The target is a putative Se/S carrier protein-like domain-containing protein from Clostridia, possibly just one domain of it: MTILAVFRSRAQCMDYAGRLYKYGVAAQTVSAPKEAHIGCGLCVRFDSAAFVRAQAVLRLGRYSAFKGFYKMEYRNGRPVVAPYSAVYGG

The starting binder is a nanobody, numbered straight along its chain rather than by an antibody scheme: QVQLVESGGGVVQPGRSLRLSCAASGSTSRIQGMGWYRQAPGKQRELVASIFIRDGYTNYADSVKGRFTISRDNSKNTMYLQMNSLKPEDTAVYYCYAVTLDDDDDDSLGAEEYWGQGTQVTVSS

Folding the sequences together gives this model.
């Protein structure tokens, strides 16, 4: 399952992707799909297997332009995007 | 498993200083990030300061820059928050936060988050 981290800032999006790389998460910066309806142009894409690590990196950083995590899947060849959140106790 | 214990909170007058400590115990060699969050009554928990262990990069909330300093003593597995020039707005419960990472292979991209129980800081005239 593909996860998108959406940002209102290109600089913060690129910084987050670089930080994820340093912490072993394969991530790409991509354009936000129109189906997300969030009005933002740039996000970080990664596999859901890395979500807990990606969330921890987000929480350690100061990402004021972060809008949320979204899940993406394809239905009839079109991307479908919905809010994603998973909460774990320590 | 990691356990986090905060100390150093208290009641102080505006303009004074406090130093918070967070002692980590257990599987501490896997800690890759640590930080301080705070929560004032009726507000959401917010990041105050953090440190990324691999490169030592630090972050601060704008409201505390120049007044607060995060530091870590690796030999004691203890993180500190030096809080100078305290203001009534700094009144909150302060929580220690830590992240451990699993091995960096495909099957172990997990992480565990740990929170302390919190220590109260009250800044009042």
């Amino acid at each position: 399952m593909t996860i998108l981290a959406v940002f209102r800032s290109r600089a913060q999006c690129m910084d987050y992707a670089g930080r994820l790389y340093k912490y072993g998460v394969a991530a790409q910066t991509v354009s936000a799909p129109k189906e997300a309806h969030i009005g933002c142009g740039l996000c970080v894409r990664f596999d859901s297997a890395a979500f807990v690590r990606a969330q921890a990196v987000l929480r350690l950083g100061r990402y004021s332009a972060f809008k949320g995590f979204y899940k993406m899947e394809y239905r009839n060849g079109r991307p479908v995007v919905a809010p994603y959140s998973a909460v774990y106790g320590g | 498993q990691v356990q986090l214990v905060e100390s150093g909170g208290g009641v102080v007058q505006p303009g004074r200083s406090l130093r918070l400590s967070c002692a980590a115990s257990g599987s501490t060699s896997r800690i890759q990030g640590m930080g301080w969050y705070r929560q004032a009554p009726g507000k959401q928990r917010e990041l105050v300061a953090s440190i990324f262990i691999r490169d030592g990069y630090t972050n601060y909330a704008d409201s505390v820059k120049g007044r607060f300093t995060i530091s870590r003593d690796n030999s004691k597995n203890t993180m500190y928050l030096q809080m100078n020039s305290l203001k009534p707005e700094d009144t909150a419960v302060y929580y220690c936060y830590a992240v451990t990472l699993d091995d960096d292979d495909d099957d172990s991209l997990g992480a565990e988050e740990y929170w302390g129980q919190g220590t109260q800081v009250t800044v009042s005239s």

The site is mostly helical. The target offers a hydrophobic patch at Y23, A56, V57 and L60, edged by the basic residues R19, K22, R53, R59 and R62. The nanobody brings CDR2 to the R19 and K22 side and CDR3 to the R53 side, with smaller contributions from CDR1 and the framework. All structures here are predicted, and the effect of each change is inferred from the modelled interface, not measured.

With the starting design as the current lead, round 1 puts G33→L and Y57→L on the binder, and predicted binding goes down. G33 in CDR1 grazes target L60, while Y57 in CDR2 lies against target R19. The variant has no reliable pose, so I can only infer that a leucine crowds the glycine's spot, or replaces the ring poorly beside the arginine.

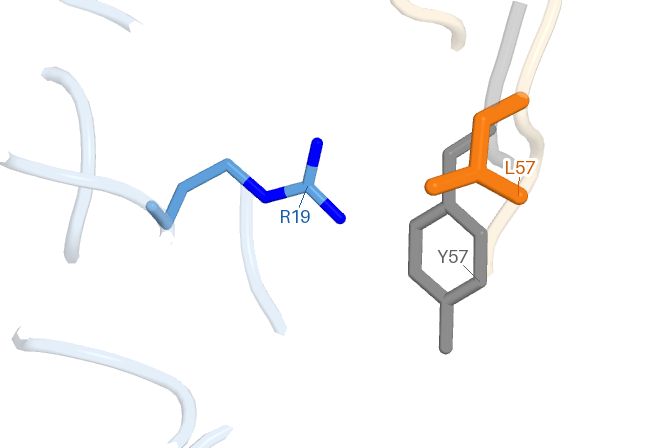
Y57→L near target R19, overlaid on the earlier pose, with the old side chain gray, the new one orange and target residues blue. Only one of the repeated predictions is pictured each time, with dashes for its possible hydrogen bonds; the discussion ignores those that don't recur across predictions.

Against the target, D55→Y with A111→D makes for a worse predicted binder, again with no dependable pose. D55 in CDR2 forms salt bridges with target R19 and K22, which a neutral tyrosine cannot do. A111 in CDR3 rests against target V52 and R53, and a charge may be unwelcome so near the valine.

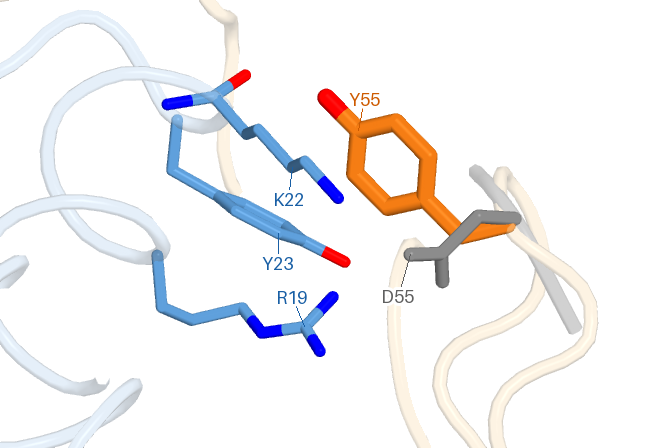
D55→Y overlaid on the earlier pose, with target R19, K22 and Y23.

R54→S with D103→G leaves the modelled complex about as stable as before, and the current lead stays. R54 in CDR2 hydrogen-bonds to the backbone of target K22 and leans on Y23, whereas serine only brushes Y23. In CDR3, position 103 loses its faint contact with target R53. Neither original side chain looks essential here.

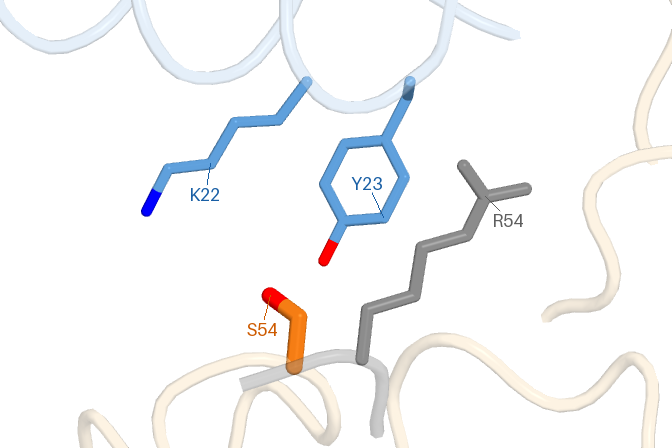
R54→S with target K22 and Y23.

Consider L101→R with S108→Y, both in CDR3. Relative to the current lead, predicted affinity is sharply lowered, and the pose becomes uncertain. L101 sits against target Y23 and R53, so an arginine would bring positive charge up to another arginine. S108 binds target R53 through its backbone, which tyrosine could also do, but the ring may not fit.

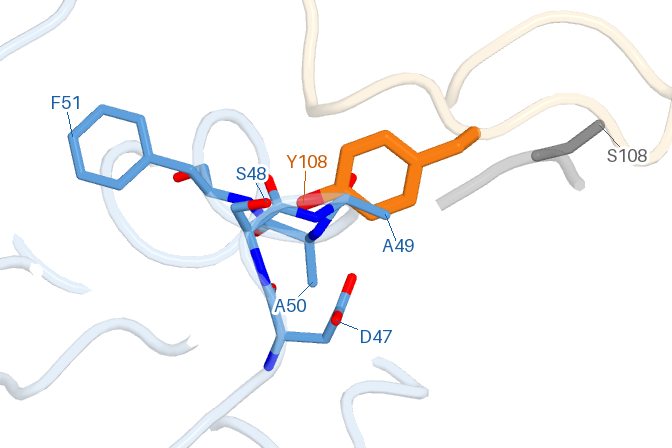
S108→Y overlaid on the earlier pose, with target D47, S48, A49, A50 and F51.

For F52→V with Y97→D, the model expects binding to fall steeply and offers no convincing pose. F52 in CDR2 spans target R19, Y23, L60 and G61, and Y97 in CDR3 covers target R59 and L60. Removing both rings probably uncovers much of the hydrophobic patch.

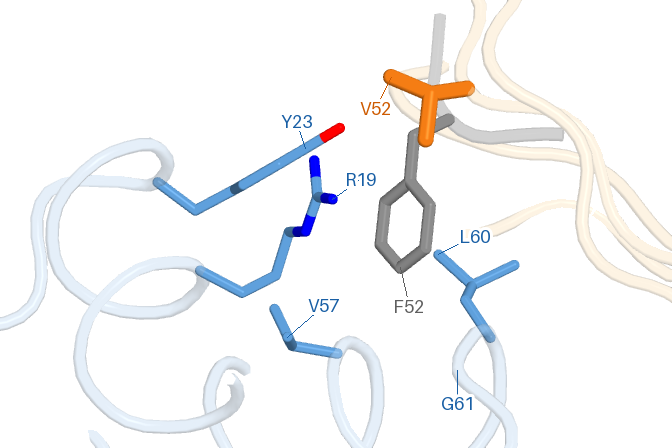
F52→V overlaid on the earlier pose, with target R19, Y23, V57, L60 and G61.

Round 6 puts L101→D and A111→F on the binder, and predicted binding drops, with no settled pose. Aspartate might seem a natural partner for target R53, but it gives up the leucine's nonpolar contact with target Y23. Phenylalanine may also be too large for the alanine's place beside target V52.

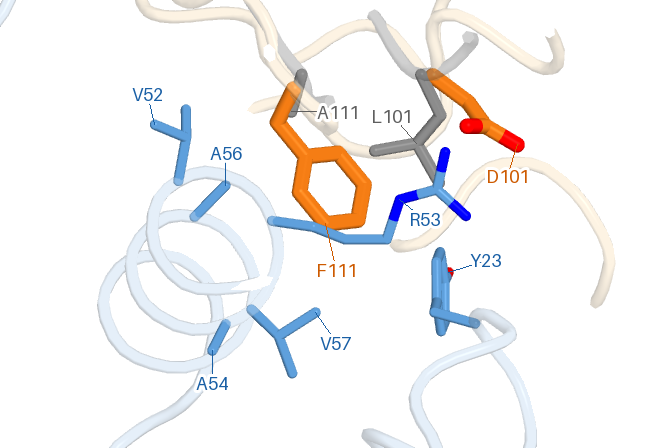
A111→F and L101→D overlaid on the earlier pose, with target Y23, V52, R53, A54, A56 and V57.

F52→W with E112→D makes for an essentially unchanged binder in the prediction, and is not kept. Tryptophan still meets target R19, Y23 and L60, and trades G61 for V57, while binder Q32 loses its backbone hydrogen bond to target Y23. CDR3 position 112 has no consistent contact either way. There is evidently room for a larger ring at 52.

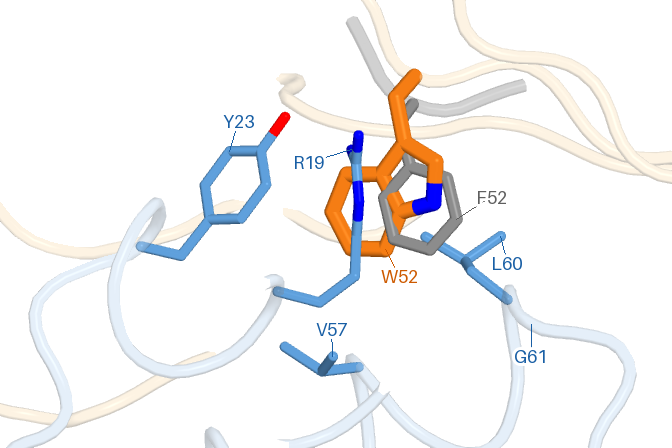
F52→W with target R19, Y23, V57, L60 and G61.

Y97→F with D103→N leaves the complex's predicted stability much the same, so the current lead stands. Phenylalanine covers target R59 and L60 as tyrosine does, suggesting that the hydroxyl is dispensable, and asparagine still just skims target R53. Binder Y37 and W115 gain packing against target R59, and binder L109 against R53, without a clear net benefit.

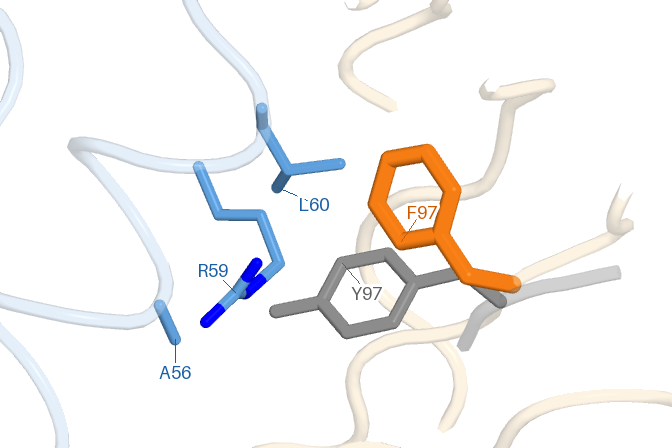
Y97→F with target A56, R59 and L60.

Take G33→S with Y97→G. Expected affinity is greatly lowered, and the model cannot place the binder with confidence. Glycine at 97 removes the whole side chain from target R59 and L60, while serine adds one at 33, close to the same leucine. The lost ring is a plausible cause, but the two effects are not separated.

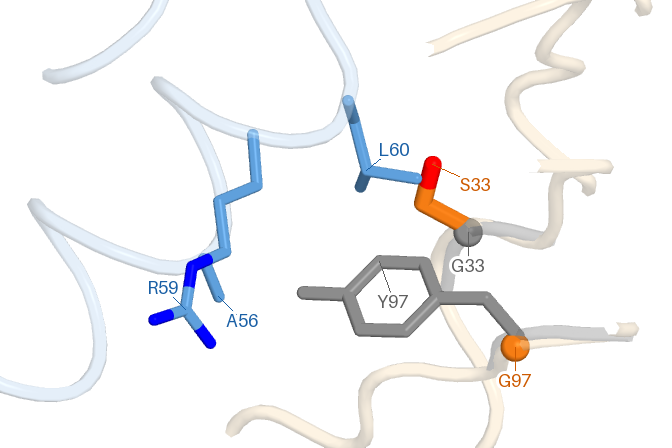
G33→S and Y97→G overlaid on the earlier pose, with target A56, R59 and L60.

For D55→I with E113→R, the model expects binding to fall a long way, and no reliable pose emerges. Isoleucine cannot keep the salt bridges to target R19 and K22. E113 in CDR3 pairs with target R59, so reversing its charge likely turns attraction into repulsion.

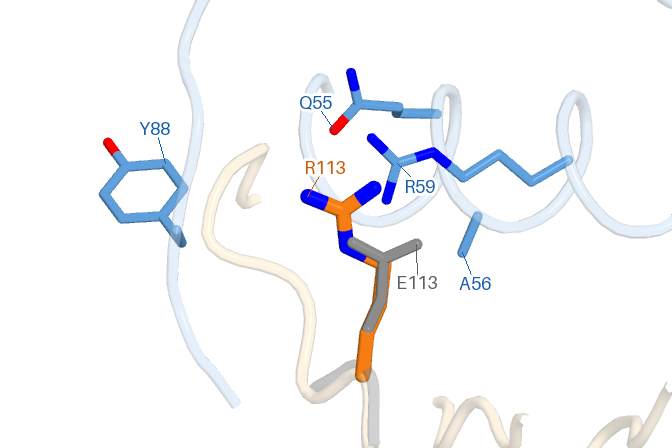
E113→R overlaid on the earlier pose, with target Q55, A56, R59 and Y88.

With L109→W and A111→Y on the binder, predicted binding is far down and the pose is unresolved. L109 in CDR3 touches target A50, and A111 sits against target V52 and R53. Two large rings here could push the loop off the helix, disturbing its backbone hydrogen bonds to target R53.

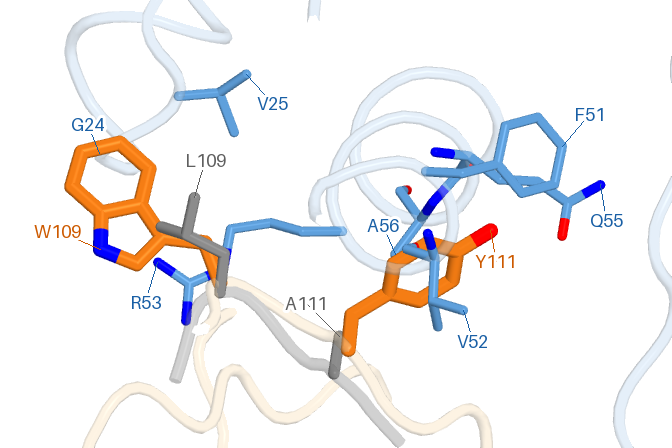
L109→W and A111→Y overlaid on the earlier pose, with target G24, V25, F51, V52, R53, Q55 and A56.

S50→R with D102→N makes for a much worse predicted binder, without a trustworthy pose. S50 in CDR2 nestles against target L60 and hydrogen-bonds to its backbone, a job that a long arginine probably does badly, especially near target R62. D102 in CDR3 binds target R53 through its backbone, so asparagine seems milder, though it removes a negative charge.

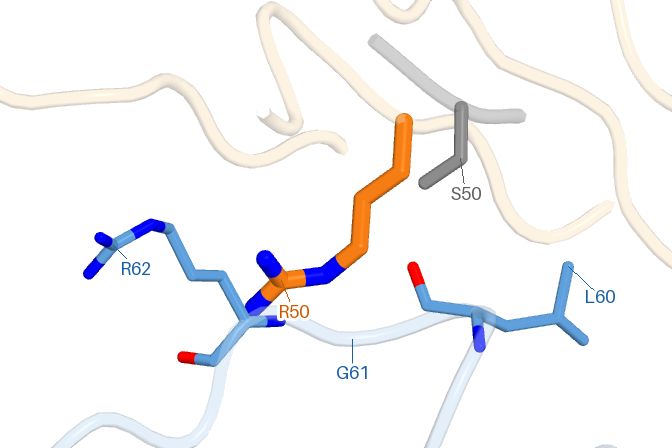
S50→R with target L60, G61 and R62.

G33→T with G110→R strongly destabilizes the modelled complex, leaving no clear pose. Threonine adds a branched side chain near target L60. G110 in CDR3 hydrogen-bonds to target R53 through its backbone, and arginine would add both bulk and like charge there. Either glycine may also permit a backbone shape that other residues resist.

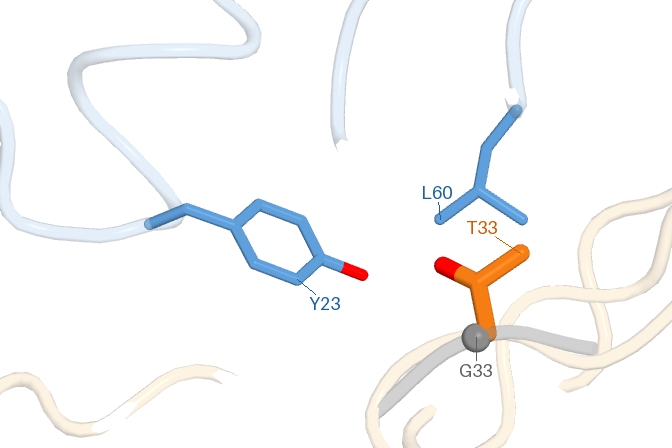
G33→T overlaid on the earlier pose, with target Y23 and L60.

Now consider R54→M with V99→L. Predicted affinity is raised, and this becomes the current lead. Methionine gives up the hydrogen bond to target K22 and lies along K22 and Y23, removing a positive charge from a basic neighbourhood. Since serine brought no gain at 54, any benefit probably needs the nonpolar contact too. In CDR3, leucine keeps the valine's contacts with target A56 and L60 and may fill the space better. Either change could be responsible.

The rest of the interface shifts as well. Binder F52 reaches target V57, L109 meets target R53, and D103 forms a salt bridge with that arginine. Binder Y37 loses its hydrogen bond to target R59, D62 its salt bridge to target R62, and A111 its close fit with target V52.

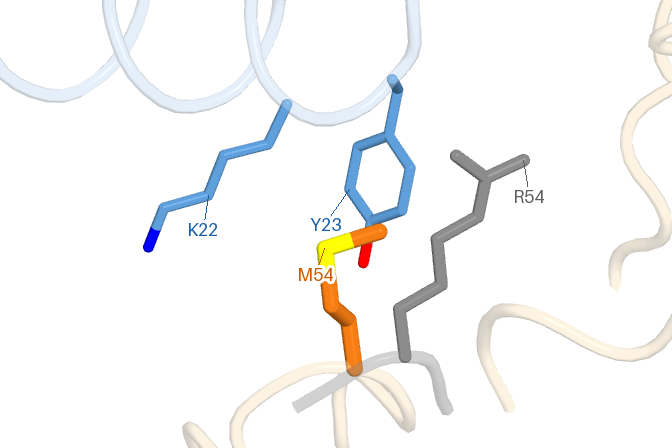
R54→M with target K22 and Y23.

For F52→V with Y97→V, the model expects binding to fall far below the current lead, with no credible pose. F52 now spans target R19, Y23, V57, L60 and G61, and Y97 rests on L60. Valines keep both positions nonpolar but are presumably too short, so hydrophobicity alone seems insufficient.

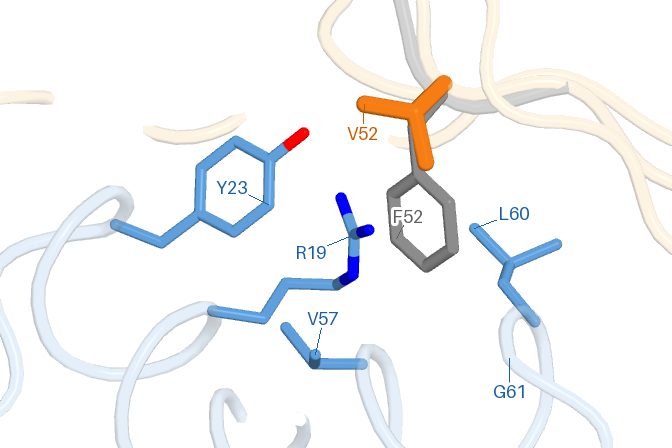
F52→V overlaid on the preceding lead's pose, with target R19, Y23, V57, L60 and G61.

Round 16 puts Q32→F and Y57→R on the binder, and predicted binding goes up, so both are carried forward. In CDR1, phenylalanine keeps the glutamine's contact with target Y23 and extends to V57. The new arginine still lies against target R19, despite the like charge, and adds a salt bridge to target D15, which the leucine tried earlier could not offer. Both changes plausibly help. In CDR3, D102 loses its backbone hydrogen bond to target R53 while L109 gains one.

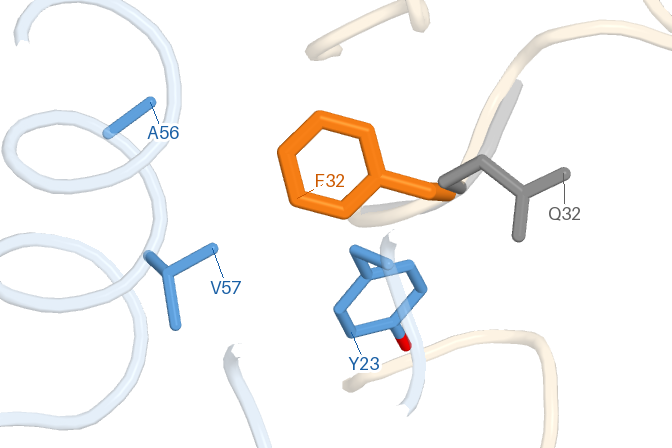
Q32→F with target Y23, A56 and V57.

G33→K with I51→S makes for a far worse predicted binder, which the model cannot dock convincingly. G33 and CDR2 residue I51 each make only glancing contact with target L60, so lost contacts explain little. Lysine may crowd the patch, or serine may weaken the nanobody's own packing.

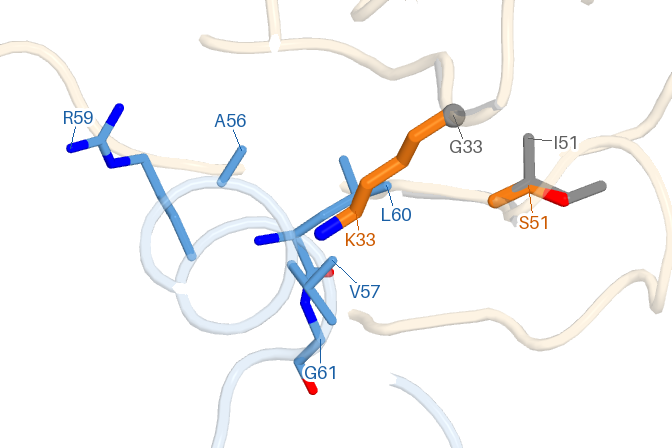
G33→K and I51→S overlaid on the earlier pose, with target A56, V57, R59, L60 and G61.

F52→Y with A111→S greatly destabilizes the predicted complex, although a pose survives. Tyrosine keeps target R19, Y23, L60 and G61, and exchanges packing against V57 for hydrogen bonds to the V57 and G61 backbone. Serine, like alanine, only skims target V52, R53 and A56, and binder L47 loses contact with target R62. These shifts do not account well for so large a drop, though burying a hydroxyl may be costly.

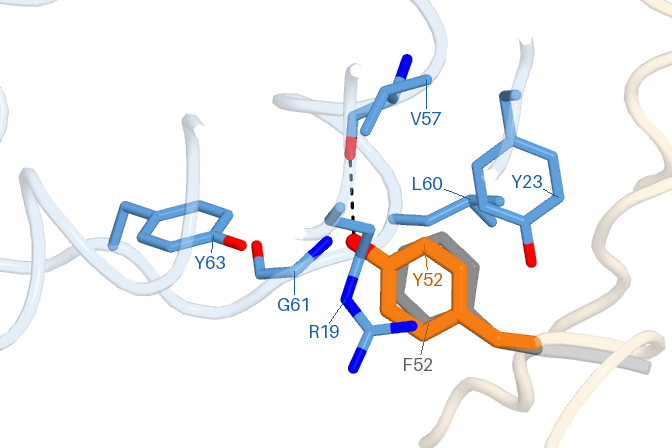
F52→Y with target R19, Y23, V57, L60, G61 and Y63.

The best design comes from round 16 and carries Q32→F, R54→M, Y57→R and V99→L. It is predicted to bind far better than the start, with moderate confidence in its interface: QVQLVESGGGVVQPGRSLRLSCAASGSTSRIFGMGWYRQAPGKQRELVASIFIMDGRTNYADSVKGRFTISRDNSKNTMYLQMNSLKPEDTAVYYCYALTLDDDDDDSLGAEEYWGQGTQVTVSS

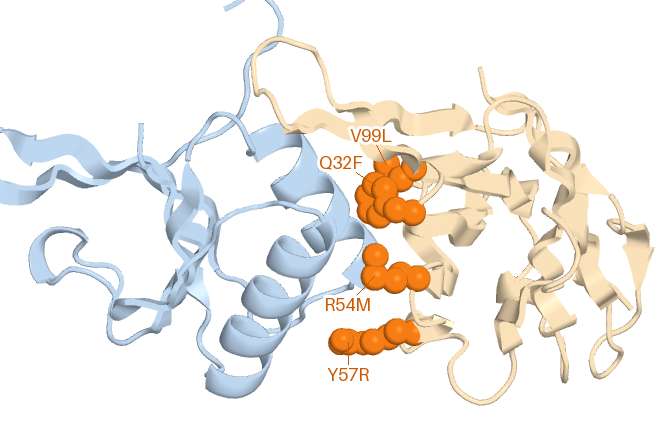
The final complex, with the target pale blue, the binder pale orange and side chains that differ from the start as orange spheres.

For this target, the predictions favor broad nonpolar cover of its Y23, A56, V57 and L60. On the binder, that means phenylalanine at 32, phenylalanine or tryptophan at 52, methionine at 54, tyrosine or phenylalanine at 97, and leucines at 99 and 101. Around the edge they favor matched charges, with binder D55 facing target R19 and K22, binder E113 facing target R59, and binder R57 reaching target D15. Binder D103 also pairs with target R53, though it was dispensable before that salt bridge formed.

The closest approaches appear to need small residues: binder G33 and S50 by target L60, and G110 and A111 by target R53. The predictions argue against enlarging these, putting large rings at 108 or 109, shrinking the rings at 52 and 97, using tyrosine at 52, charging position 101, or removing the acids at 55 and 113. Every change was made as part of a pair, so these preferences are inferences, firmest where several variants agree.